# Fitting a minibinder to a polysaccharide biosynthesis domain protein

The starting design is a 72-residue minibinder that lays two helices against its target, a polysaccharide biosynthesis domain-containing protein from Glomeromycetes. Every structure and binding outcome here is a prediction, with no measurement behind it.

Target sequence: MSLPSADELVQLPEIEKQWAVKATHHADIYFKLITSIDGKTLHLTPIDDEIYEDFKKSFPDFAVDVINEDVMKSDEGKISWREWIMKYEKKVNDYNFGTLLRKNASSDYTEENTILVTRMQFFAIEIARNKQGLNSYLVQKK

Starting binder: QSDFDKLYFIAGQAVEYIWFGEDIDEELAKEFKKKYFKLVKKYKDMSEEEFEEILKELERIFKEMKKSSKKQ

Backbone model:
């Protein structure tokens, strides 16, 4: 089975549906995908642009290259994330379901470099990482 | 329901407790993530019996986490 080209992936909503239904499968497929295709060309949801702009407005100082888990899980952090996530309850399928996010975008999917997050937290951070080119190096590691 | 439907439900509920709960048992949360990572990493190479065993472990850890925590 060969991976589709970047142009073919842009035209397929299949990634979103798989991420919505099979959390463990989506994490494995997603990492394989970003090592094969430049993340700048990927669509993770039908509304990536809306999510990205809203994320930047809501979390203007949030660094997406290396996640500060303590800040995210602080009392203030959890309140901010909960409010933001609930905005998408009716817009994104499975908006609150769990997946594994790399903490450091420059490191691999290892137990030490992952945290379990909601689907919306994953989209906010990975959409930003992809649009900012932080995942683009993974294509050359293959 | 399929084992993937069960996993999907358990992972969603666990993550809700981790991020929205009060007084979560962080050791249980770490154990859940460790087992979940193992499943994600290894599921293609697992026997059906191994997969079901880890799923039962995830379910057990989630129930203990729910019992020891309060969801907000």

On the binder's first helix, Y8 meets target F97, V15 lies against target G98 and L116 through T118, and W19 reaches target M72, K73, V117 and Q121. Next door, F20 rests on target R82 and I85. The second helix gathers K33, Y36, F37 and V40 around target L100.

## Along the two helices

The first mutant combines F4W and W19N, and the modelled interaction gets stronger. F4 only grazes target T24, whereas the larger tryptophan reaches target L3 and H26. N19 gives up much of the old ring's packing but keeps a hydrogen bond to the backbone of target L116. The binder also shifts, bringing Y8 into a backbone hydrogen bond with target G98. Either change could be responsible, and both enter the running best.

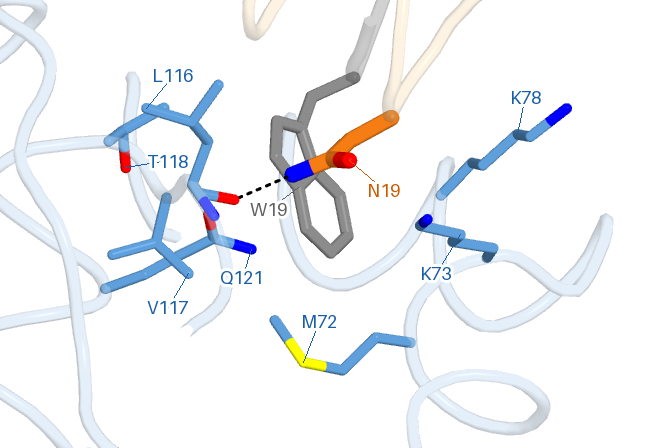
W19N near target K73, L116 and V117, with the old side chain in gray, the new one in orange and target residues in blue. Here and below, any dashes link polar atoms that lie close in one sampled model; the text follows the consensus of the predictions, so the two can differ.

K33Q with Y43S ranks worse than the running best. Glutamine trades lysine's hydrogen bonds to the backbone of target E111 and T114 for bonding at target L116. Serine loses the tyrosine's contacts with target L3, H26, D28 and I29, which may be the greater cost.

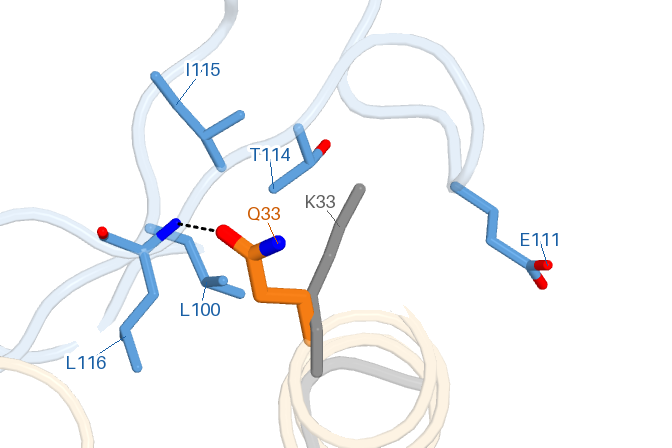
K33Q beside target E111, T114 and L116.

Pairing E16R with F37I brings a large predicted loss. Reversing the charge at binder position 16 removes a salt bridge to target R82. Isoleucine still touches target L100 but lacks the ring's reach across target Y109, T110 and E111, so each helix gives something up.

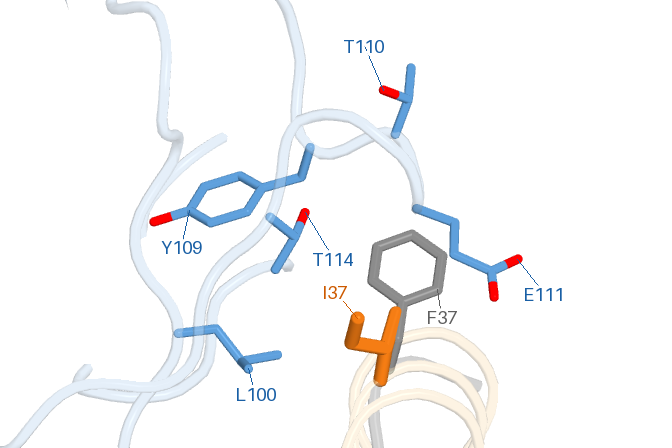
F37I among target L100, Y109, T110, E111 and T114.

The mutant carrying K33R and K41A scores below the running best. Arginine preserves the positive charge yet finds no steady partner. Alanine removes K41's salt bridge to target D28 and its contact with target Y109, a plausible source of the loss.

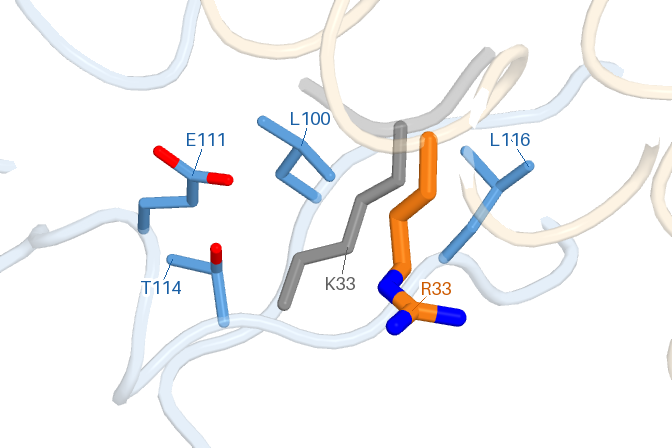
K33R near target L100, E111, T114 and L116.

Together, Y8E, K33A and Y36F are predicted to destabilize the complex greatly. Y8 lies against target H25, H26 and F97, while glutamate, charged and without a ring, holds none of them. A33 loses the lysine's hydrogen bonds, and the binder shifts. F36 keeps the tyrosine's contacts with target L100 and L116, making it a less likely culprit.

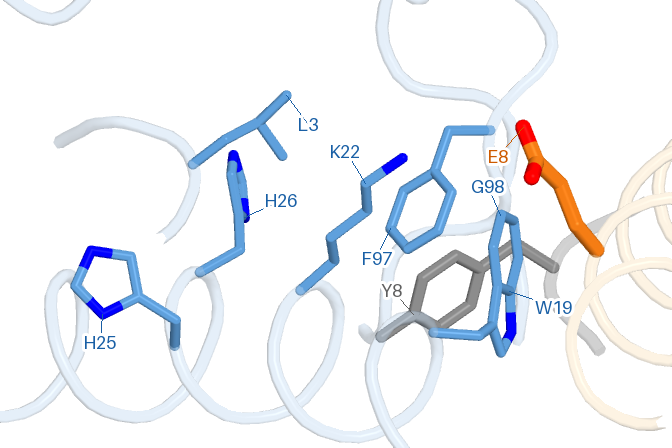
Y8E with target H25, H26, F97 and G98.

With F20R and F37W, the modelled interaction gets much weaker. F20 rests against target W81, K78 and R82, the latter two offering long hydrocarbon stems as well as charges. Arginine replaces that packing with a positive charge near target R82, probably a repulsive pairing. W37 retains the phenylalanine's partners, though its extra bulk may also matter.

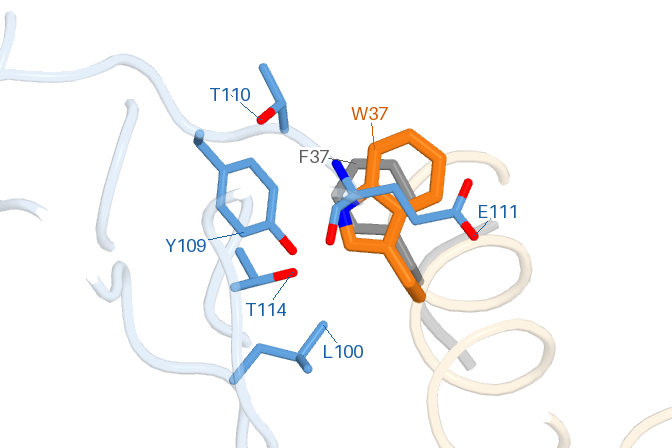
F37W against target L100, Y109, T110, E111 and T114.

W4T, Y8M and F9G together rank worse. Threonine hydrogen-bonds to target H26 but lets go of target L3. Methionine preserves much of Y8's role while losing target H26, and glycine leaves only a glancing contact with target F97. Removing so much aromatic surface probably thins the first helix's packing.

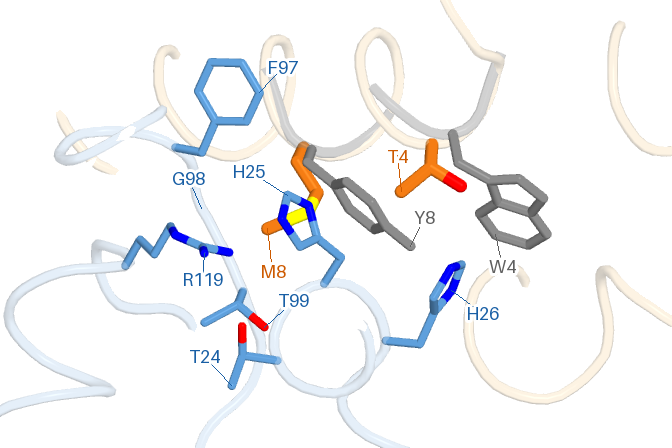
Y8M and W4T near target H25, H26, F97 and G98.

Combining K33Q with V40K gives a predicted loss. Glutamine again bonds to the backbone of target L116. K40 makes hydrogen bonds to target H25 and H26 but gives up valine's packing against target H26 and D28, and binder Y8 loses hold of target H26. The new bonds seem not to repay the disturbance.

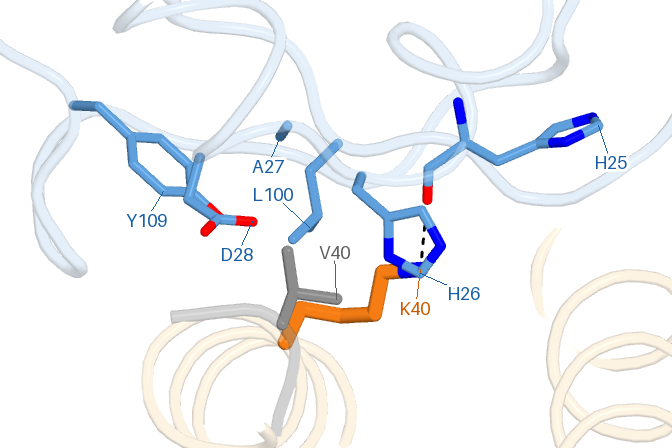
V40K beside target H25, H26, D28 and L100.

Y8P with K33N scores far below the running best. Proline has no backbone NH to donate and tends to distort helices. The binder shifts, with position 8 leaving target F97 and G98 for target I15 and W19, while the short N33 only skims the target strand around T114.

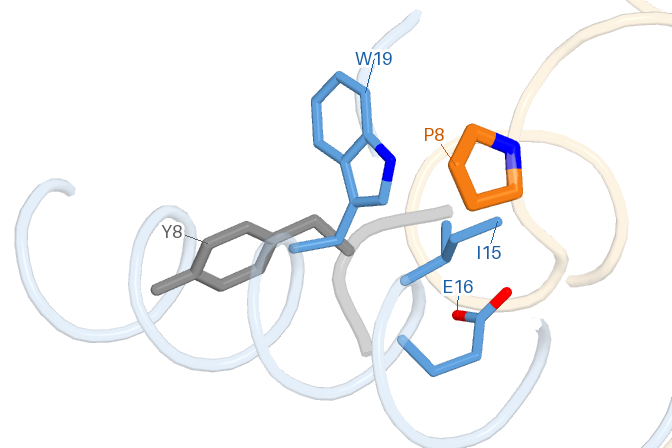
Y8P near target I15, E16 and W19, with the old binder laid onto the new pose.

## Facing target G98 and L116

A11V, G12N and V15A are together predicted to stabilize the complex. V11 adds target F97 to alanine's contact with target G98, and N12 forms a hydrogen bond to target N96, which glycine hardly reaches. A15 withdraws from target L116 through T118. The binder resettles, with W4 moving onto target V21 and F20 gaining target I85. Redistributing bulk along the helix may improve its fit, though no single change can take the credit. All three are carried forward.

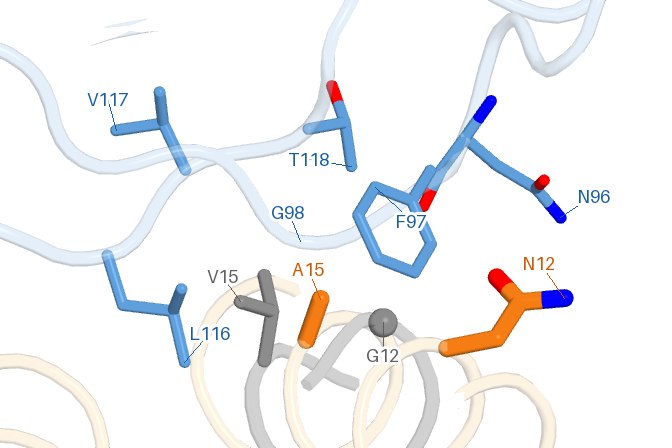
V15A and G12N facing target N96 through G98 and L116 through T118.

Adding V11I and F32L ranks better, and this mutant becomes the running best. I11 keeps target G98 but loses target F97, while L32 only brushes target L116, where phenylalanine made steady contact. Binder A15 now settles against that same leucine, but the contacts do not readily explain the gain.

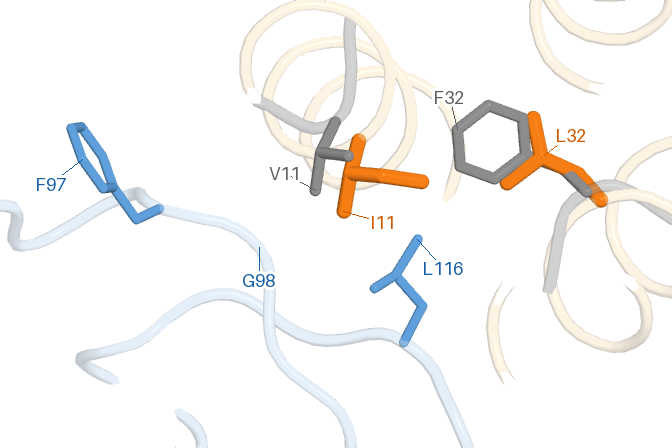
V11I and F32L with target F97, G98 and L116.

## Around target E111, D28 and R82

D23N with K34R leaves the ranking about where it is, so neither change is kept. Binder position 23 sits in a loop and has no lasting target contact in either form. At position 34, arginine leans on target E111 much as lysine does.

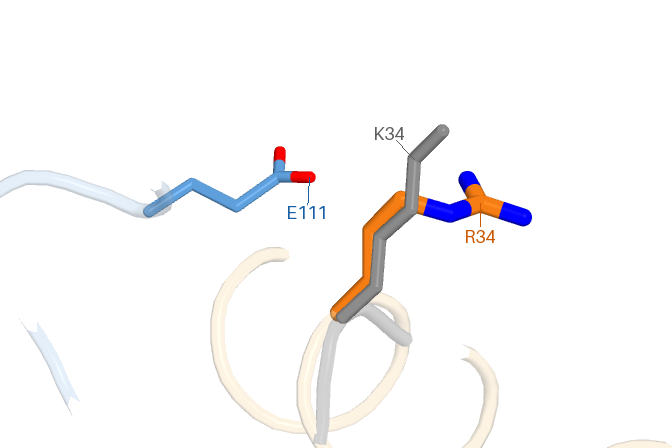
K34R next to target E111.

I11V and K33A score about level with the running best, which stays in place. Valine still meets target G98. Alanine drops the hydrogen bonds to the backbone of target E111 and T114, while salt bridges appear from binder E26 to target K73 and from binder K34 to target E112. These may compensate. K33 looks dispensable in this setting, a reason for caution in blaming it for earlier losses, where it always changed alongside other residues.

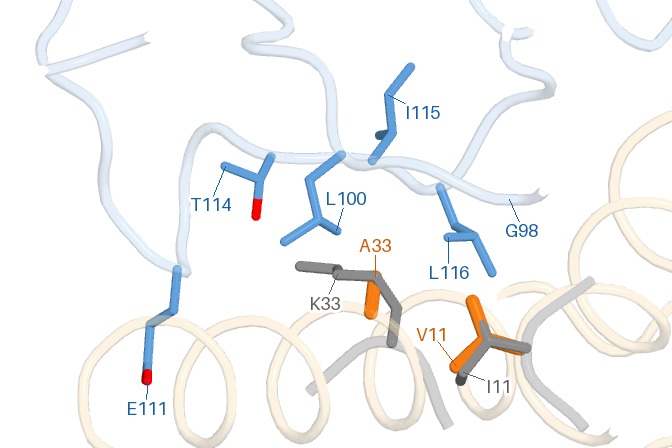
K33A and I11V near target G98, L100, E111 and T114.

For N19D with V40H, the result is a large predicted loss. Aspartate lacks asparagine's side-chain hydrogen-bond donor, and the bond to the backbone of target L116 disappears. Histidine leaves valine's place against target D28 for target T24 and L100. Either an unpaired charge at 19 or extra bulk at 40 could be responsible.

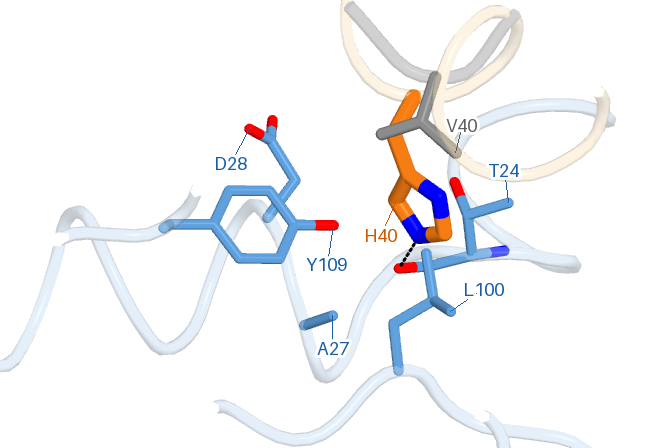
V40H among target T24, D28 and L100.

E26K with K34R makes no appreciable difference to the modelled interaction, and the running best is unchanged. Binder position 26 has no steady partner with either charge. R34 adds a salt bridge to target E111, but such pairs often contribute little when water competes for them.

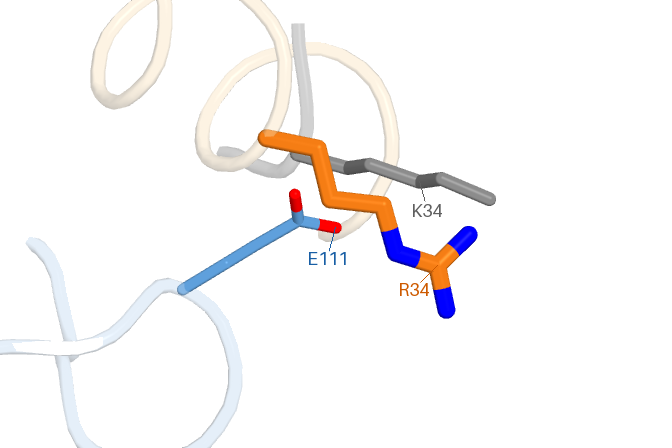
K34R and target E111.

The mutant with F20E and K44W ranks far worse. It cannot be placed reliably on the target, so only the old contacts offer clues. Glutamate removes a ring nestled among target K78, W81, R82, I85 and T118. Tryptophan removes a positive charge near target K32, but any relief from that repulsion appears to be outweighed.

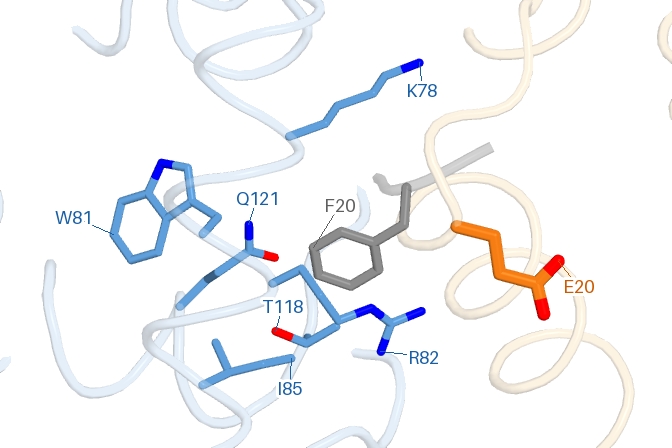
F20E near target K78, W81, R82, I85 and T118, with the mutant laid onto the earlier design's pose.

## The whole interface

The best design overall is the one reached with V11I and F32L. Relative to the start, it carries F4W, A11I, G12N, V15A, W19N and F32L. It ranks far better than the starting binder, and its interface is predicted with confidence.

Final binder: QSDWDKLYFIINQAAEYINFGEDIDEELAKELKKKYFKLVKKYKDMSEEEFEEILKELERIFKEMKKSSKKQ

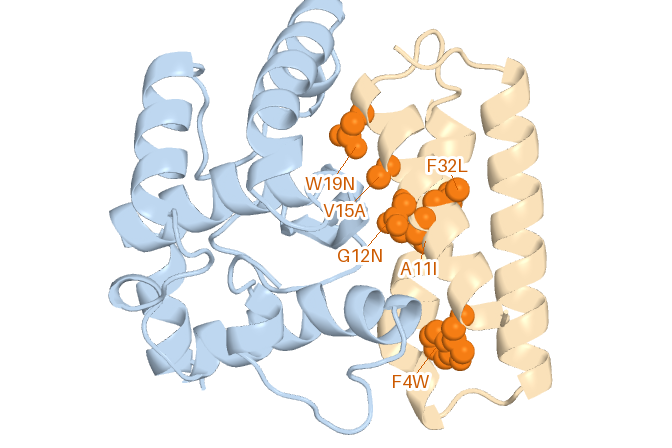
The final complex, with the target in pale blue, the binder in pale orange and side chains that differ from the start as orange spheres.

The predictions favor a binder anchored by aromatic rings: Y8 against target F97, F20 in the patch around target W81 and I85, and F37 between target L100 and the Y109 loop. Along the first helix, they favor tryptophan at 4, a branched hydrophobic residue at 11, asparagine at 12 and a small side chain at 15, although these arrived in combinations. The preferred polar contacts include binder N19 to the backbone of target L116 and binder E16 to target R82.

Binder positions 23, 26 and 34 tolerate the polar swaps tried, and 33 can accept alanine in the later pose. Judging from mutants with several changes each, the predictions favor keeping valine at 40, lysine at 41 and tyrosine at 43, and avoiding charge at 8, 19 or 20, proline at 8, and a smaller or bulkier replacement for F37.